Side-chain changes in a minibinder against a dinoflagellate protein tyrosine phosphatase

The starting design is a 65-residue minibinder that lays two helices across a largely loop-built surface of a protein tyrosine phosphatase from Dinophyceae.

Target sequence: MINELGGLSQPSLKASDTDWAIYLLNLAESLAKDVNELPPQPAMVAPGLFLGGLPEAQDVAALDSRRVDCVLNLAPAECGASSSRGLPRHFSTKDIEAQDSLDYDLFGQDVANAFAFIERGLGEGRATLVHCFAGRNRSATICAAWMVQRTRMPLVEAVKLLAEKRGLVLQNQTFLEGLVAMARDEDLLVA

Starting binder: SEEEELAELEKKFKKKQAALYKEAFDLIFEEGQEPVPVWDWHEKEADKLFEKYLEDKRKIEEAYA

Computed backbone of the complex, before any changes:
Amino acid sequence: MINELGGLSQPSLKASDTDWAIYLLNLAESLAKDVNELPPQPAMVAPGLFLGGLPEAQDVAALDSRRVDCVLNLAPAECGASSSRGLPRHFSTKDIEAQDSLDYDLFGQDVANAFAFIERGLGEGRATLVHCFAGRNRSATICAAWMVQRTRMPLVEAVKLLAEKRGLVLQNQTFLEGLVAMARDEDLLVA
Amino acid sequence: SEEEELAELEKKFKKKQAALYKEAFDLIFEEGQEPVPVWDWHEKEADKLFEKYLEDKRKIEEAYA
């Protein structure tokens, strides 16, 4: 495939997860929309699923206007526990302490626990905001995993959509290696 | 009461939203449709459902004003 994105060449399917993660990191950076080109925040990234950071998690009026009433907080140490932020009582919340570091295993239990919370909300007709502090790595990784595993979107397409909707995302190489492994197991790395 | 009518309206709306989410996932997993077209369809249907909810809410609120 001829690269149309600033000289990036998509790896072969046989390339290592690390090679793919580096490619996707650079792809996400090259496709990131400027703040003035973004849709209203928080961004909808799949049916019933929204991505943001702390400012979006605190903007009750915006959450209400987007019909979001479940909040998944991946950074309670940085953002404060959801129970301490005074959200109206109609919000359902869950905190998962995750670190944005290269030695943190988000794919151990965090993806499964996040999915269970999102799925419970959807069964009740409720949309979920997935957020961390900046809304770029931990939360975007959970959203990308959902888009691949629960909506069968190819990972390359999910990365492009997240960059379009949120801007700069998916800059943690370890998380990207986990996404690549998951997508490869599903045969959803590419279209 | 107004509070009871608004609560019942919201419960009905949430049940319809849950059904619409389920329909979107069934189109992908049971019928094998591509995700983006299903998402476009779902967004259109969700907007229609929400606009109806807002209209019904306004009518209840006006009836008790």

On the binder's first helix, Tyr21 and Phe25 cover target Leu122, while Lys14 forms a salt bridge with target Asp69. On the second, Trp39 lies among target Pro47, Met153 and Leu161, and Asp47 pairs with target Arg67. All structures here are computed, and every verdict on binding is a prediction from the modelled interface, not a measurement. Each mutant is made from, and compared with, the best design so far, called the template. Residues belong to the binder unless assigned to the target.

1. Ala18 to Tyr with Ile28 to Thr is predicted to bind far worse than the starting design. In the template, these first-helix residues rest against target Gly123 and against target Thr151 and Arg152, respectively. The mutant cannot be placed reliably, so its contacts are unknown. A bulky ring may crowd the target loop, or threonine may offer too little nonpolar surface.

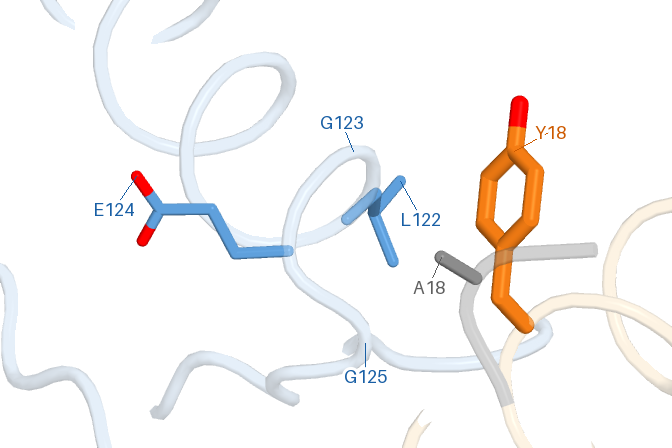
Ala18 to Tyr beside target Leu122 to Gly125, with the old side chain gray, the new one orange and target residues blue. In every panel, a dashed line is a polar contact in that particular model; the text goes by what most predictions agree on, which may be fewer bonds.

2. Tyr21 to Phe with Phe29 to Leu improves predicted binding, and this mutant becomes the template. Phe21 keeps the tyrosine's contacts with target Pro47, Gly48, Leu122 and Gly125 and adds Arg126. Leu29 stays against target Arg152 but leaves Arg150. Nearby, Ala24 meets target Pro47 and Phe25 meets target Thr151. The first helix may be seating better, although neither change can be credited alone.

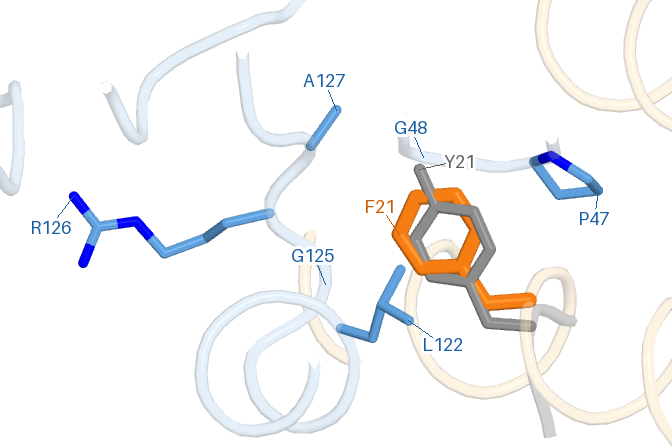
Tyr21 to Phe among target Pro47, Gly48, Leu122, Gly125 and Arg126.

3. Gln17 to Phe with Glu43 to Ala is disfavored by the calculation. Phe17 lies against target Arg67 and Gly125, but its ring cannot replace the glutamine's hydrogen bond to the Gly125 backbone. On the second helix, Ala43 hardly reaches target Met44, which the glutamate contacts. Either loss could account for the decline.

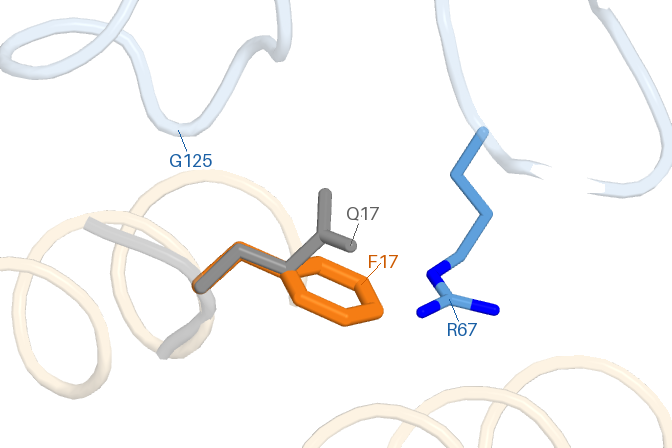
Phe in place of Gln17, near target Arg67 and Gly125.

4. Phe25 to Tyr with Trp39 to Phe scores above the template and replaces it. Tyr25 retains the contacts with target Leu122, Trp146 and Thr151, and adds hydrogen bonds to target Trp146 and the Pro47 backbone, as its hydroxyl allows. Trp39 meets target Ala46, Pro47 and Thr151 in the outgoing template; Phe39 also reaches Val45, Met153 and Leu161. The smaller ring seems to fit this hydrophobic patch well, and either change or both may supply the gain.

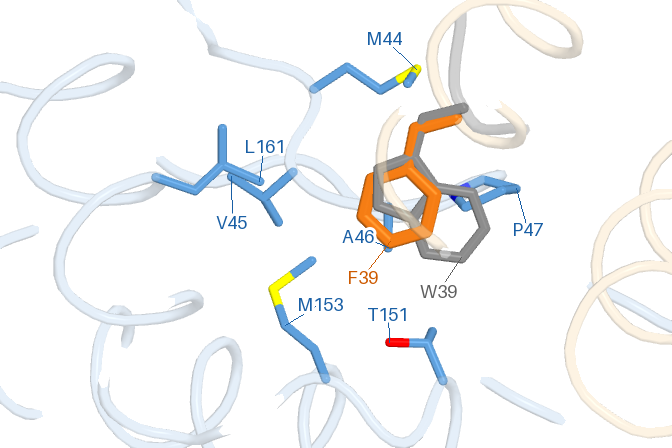
Trp39 to Phe amid target Val45, Ala46, Pro47, Thr151, Met153 and Leu161.

5. Leu29 to Lys with Glu43 to Asp leaves predicted binding essentially unchanged, and the template stands. Lysine gives up the leucine's contacts with target Thr151 and Arg152 and only grazes Arg150, while the shorter Asp43 still meets target Met44. The contacts at position 29 therefore appear dispensable.

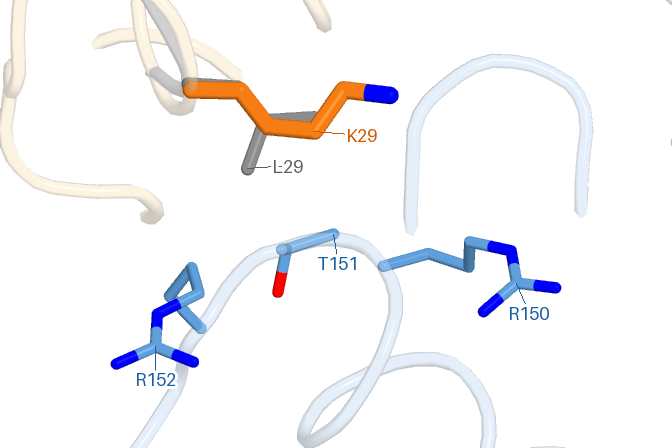
Leu29 to Lys alongside target Arg150, Thr151 and Arg152.

6. Glu43 to Tyr with Phe50 to Trp scores level with the template. Both second-helix positions keep their partners, Tyr43 lying on target Met44 and Trp50 on target Arg67. The larger side chains find nothing new to touch, which may explain why the added bulk brings no benefit.

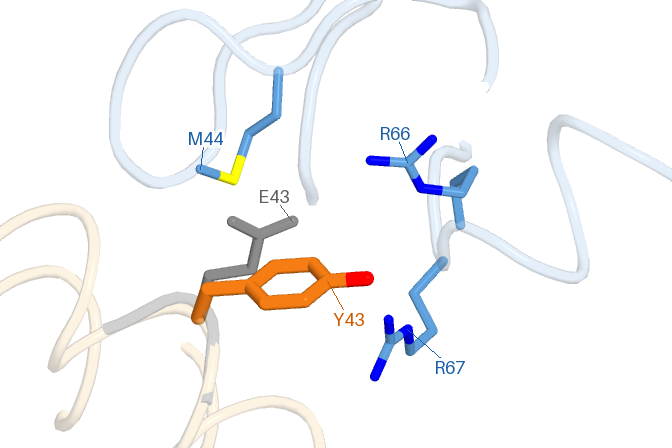
Tyr replacing Glu43, with target Met44, Arg66 and Arg67.

7. Lys14 to Arg with Phe21 to Ala is expected neither to help nor to hurt. Alanine abandons nearly all the ring's contacts, just brushing target Leu122. Arg14 keeps the salt bridge to target Asp69 and, despite the like charge of target Arg126, takes over from Gln17 in hydrogen bonding to the target Gly125 backbone. Glu43 also gains salt bridges with target Arg66 and Arg67. These polar gains may offset the missing ring.

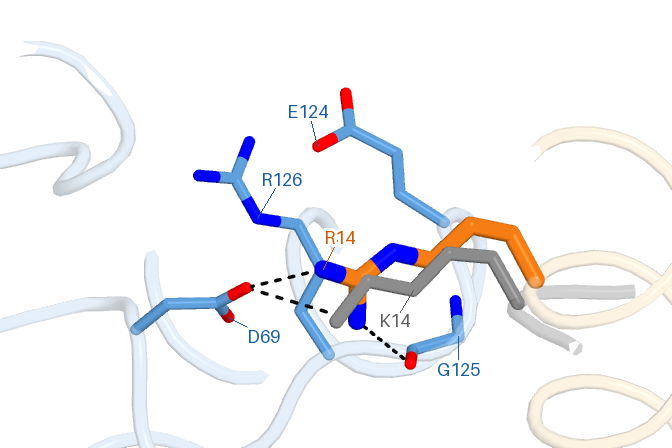
Lys14 to Arg near target Asp69, Gly125 and Arg126.

8. Pro35 to Ile with Ala46 to Arg makes no appreciable difference to predicted binding. Isoleucine covers the same target residues as proline, Thr151 and Met153. Whereas the binder's Ala46 scarcely reaches target Arg67, Arg46 hydrogen bonds to the backbone of target Arg66 and Arg67. It also brings a positive charge close to that of Arg67, possibly cancelling the benefit.

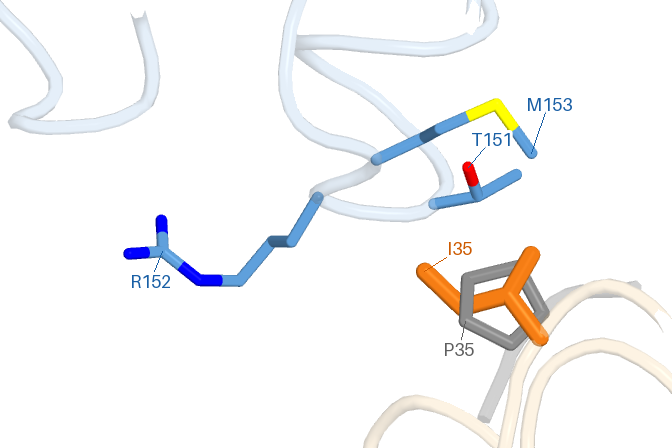
Pro35 to Ile beside target Thr151, Arg152 and Met153.

9. Phe39 to Ile with Phe50 to Tyr is predicted to bind about as well as the template. Ile39 keeps target Ala46 and Pro47 and gains Met44, but loses Val45, Thr151, Met153 and Leu161. His42 also picks up target Met44, and Tyr50 adds target Ser65 to its contact with Arg67. A branched hydrophobic residue seems acceptable at position 39, at least in this pairing.

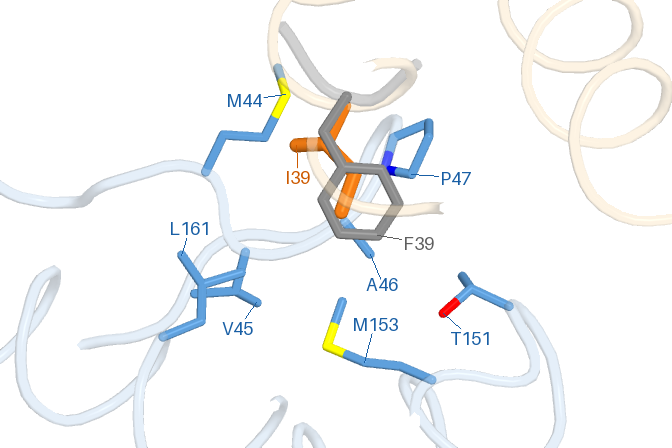
Phe39 to Ile, shown with target Met44 to Pro47, Thr151, Met153 and Leu161.

10. Tyr25 to His with Phe50 to Arg is neither favored nor disfavored. Histidine holds no stable contact with the target, forfeiting the tyrosine's packing and its hydrogen bonds to target Pro47 and Trp146. Arg50 lies along target Arg66 and Arg67, and Glu10 replaces Asp47 as the salt-bridge partner of Arg67. The contacts do not readily explain why the loss at position 25 is tolerated.

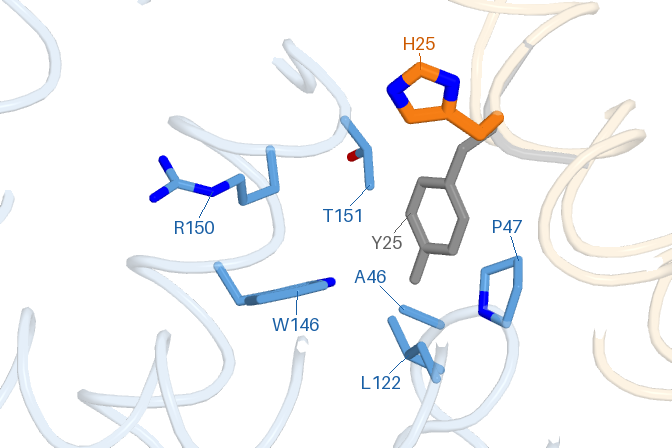
His in place of Tyr25, near target Pro47, Leu122, Trp146 and Thr151.

11. With Lys14 to Ser and Ala18 to Asp, predicted binding is reduced. Serine loses the salt bridge to target Asp69 and the contact with Arg126. Asp18 rests on target Gly125, placing a negative charge by the loop that carries target Glu124, which alanine only skims. A shift toward negative charge near these acidic residues is a plausible cause, and the mutant falls short despite a new salt bridge between Glu43 and target Lys165.

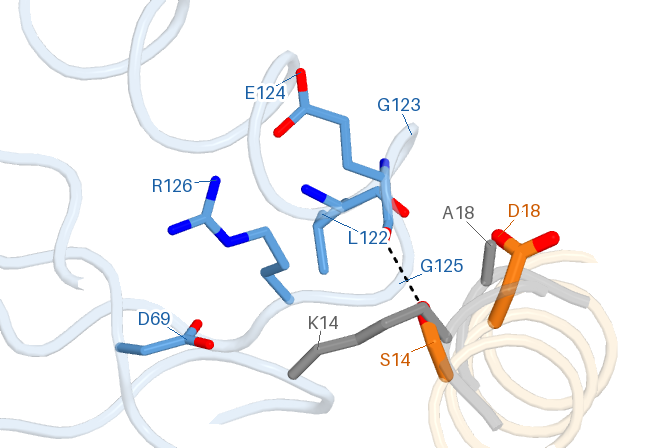
Lys14 to Ser and Ala18 to Asp, with target Asp69 and Leu122 to Arg126.

12. Val36 to Ala with Ala46 to Phe scores about the same as the template. Position 36 makes only glancing contact with target Met153 before and after. Phe46 extends onto target Arg66 and Arg67, while Arg67 again exchanges the binder's Asp47 for Glu10 as its partner. Covering these flexible arginines apparently offers little net gain.

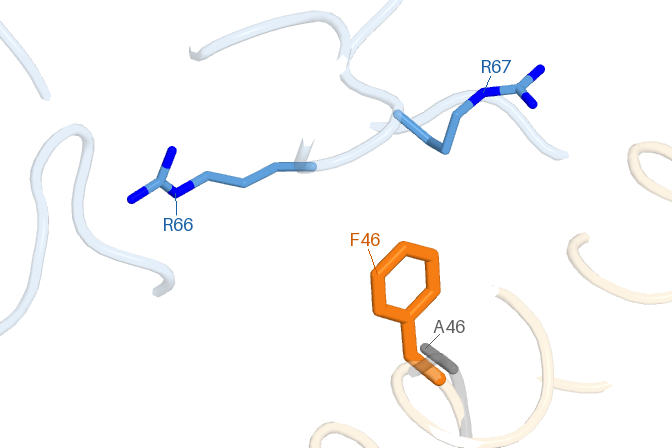
The binder's Ala46 changed to Phe, beside target Arg66 and Arg67.

13. Ala18 to Gln with Phe50 to Tyr leaves predicted binding much as it is. Gln18 makes fuller contact than alanine with target Gly123 and Gly125, so this position can accept a longer, flexible, uncharged side chain. Tyr50 keeps target Arg67, touches Ser65 and hydrogen bonds to the Asp64 backbone. That bond may be worth little if water competes for it.

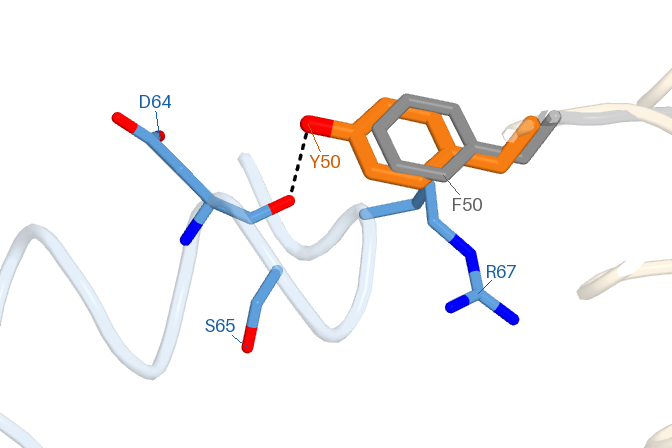
Phe50 to Tyr near target Asp64, Ser65 and Arg67.

14. Gln17 to Arg with Val36 to Leu has no clear effect on predicted binding. Arg17 preserves the hydrogen bond to the target Gly125 backbone and adds one to the Arg67 backbone, though close to that residue's positive charge. Leu36 reaches target Met153 and Leu161 more fully than valine, while Phe39 loses target Val45. The gains and costs appear to balance.

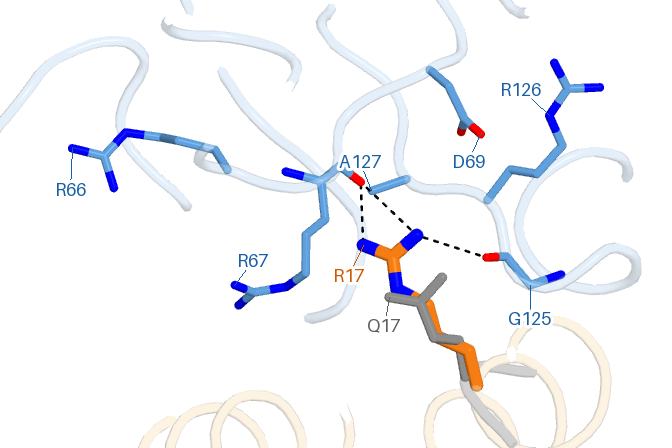
Gln17 to Arg, with target Arg67, Asp69, Gly125 and Arg126.

15. Phe21 to Tyr with Phe39 to Leu is predicted to bind comparably to the template. The restored tyrosine meets the same target residues as phenylalanine, suggesting that the hydroxyl matters little here and cautioning against crediting its removal for the gain in mutant 2. Leu39, much like isoleucine, shifts toward target Met44 and away from Thr151, Met153 and Leu161.

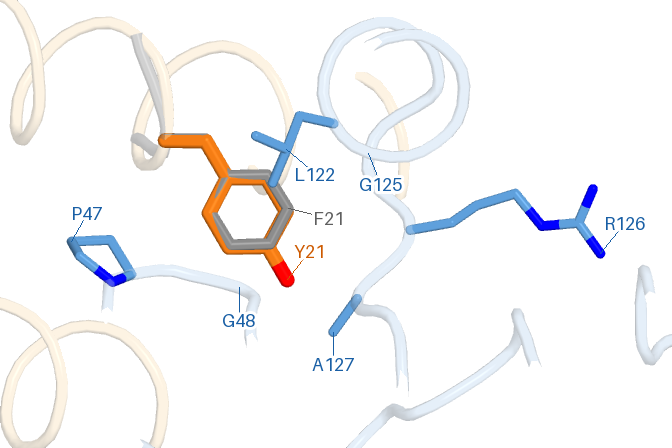
Phe21 to Tyr among target Pro47, Gly48, Leu122 and Gly125 to Ala127.

16. Phe21 to Val with Phe50 to Tyr is expected to hurt binding. Valine retains only target Leu122, and Gln17 loses its hydrogen bond to the target Gly125 backbone. Tyr50 stays on target Arg67 and is tolerated in mutants 9 and 13, so valine is the likelier cause. Size alone cannot explain this, given alanine in mutant 7, but here no new polar contacts compensate, and valine is also less suited to a helix.

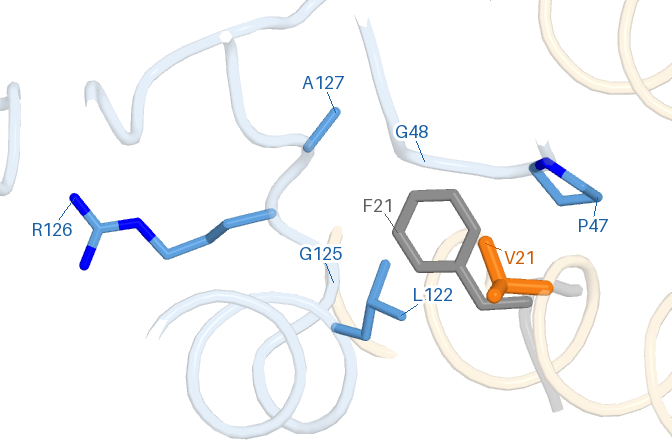
Val replacing Phe21, with target Pro47, Gly48, Leu122 and Gly125 to Ala127.

17. Lys14 to Asn with Phe21 to Pro scores below the template. Asn14 hydrogen bonds to target Arg67 but gives up the salt bridge with Asp69. Pro21 retains only target Pro47 and Gly48, and Gln17 loses its hold on target Gly125. Proline, lacking a backbone amide hydrogen, may also distort the first helix, although the two changes cannot be separated.

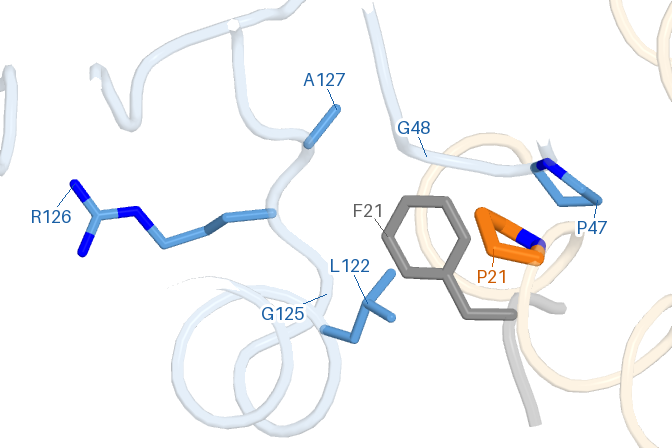
Phe21 to Pro beside target Pro47, Gly48, Leu122 and Gly125 to Ala127.

The best design overall is mutant 4, which carries Tyr21 to Phe, Phe25 to Tyr, Phe29 to Leu and Trp39 to Phe. Its interface is modelled with confidence, and it is predicted to bind far better than the starting design.

Final binder: SEEEELAELEKKFKKKQAALFKEAYDLILEEGQEPVPVFDWHEKEADKLFEKYLEDKRKIEEAYA

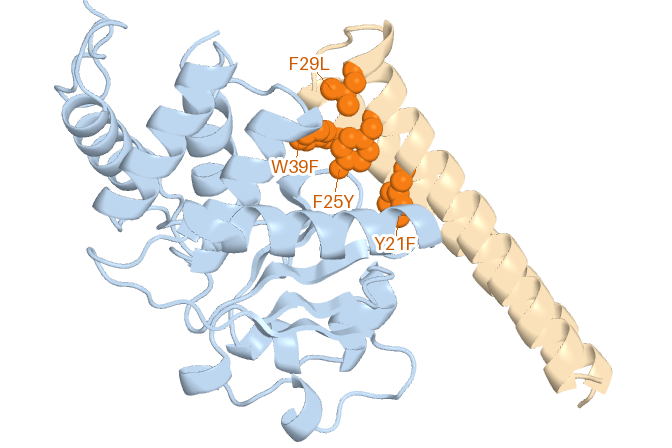
The whole final complex, with the target pale blue, the binder pale orange and side chains that differ from the start shown as orange spheres.

Against this target, the predictions favor hydrophobic side chains gathered around target Pro47. Position 21 suits Phe or Tyr, spanning from there to the target's Leu122 to Ala127 segment. Position 39 suits Phe, reaching target Met153 and Leu161, with Ile and Leu tolerated. Tyr25 adds hydrogen bonds to target Pro47 and Trp146, although the histidine mutant suggests they are not essential. Alongside this core, the predictions favor Lys or Arg at position 14, facing target Asp69, and a hydrogen-bond donor such as Gln or Arg at position 17 for the target Gly125 backbone. Positions 29, 35, 36, 43, 46 and 50 accept varied side chains, and extra contacts around target Arg67 bring no clear predicted gain.

The changes to avoid, each seen only in combination, are Val or Pro at position 21, Ser or Asn at 14, Asp at 18, Phe at 17 together with Ala at 43, and above all Tyr at 18 together with Thr at 28.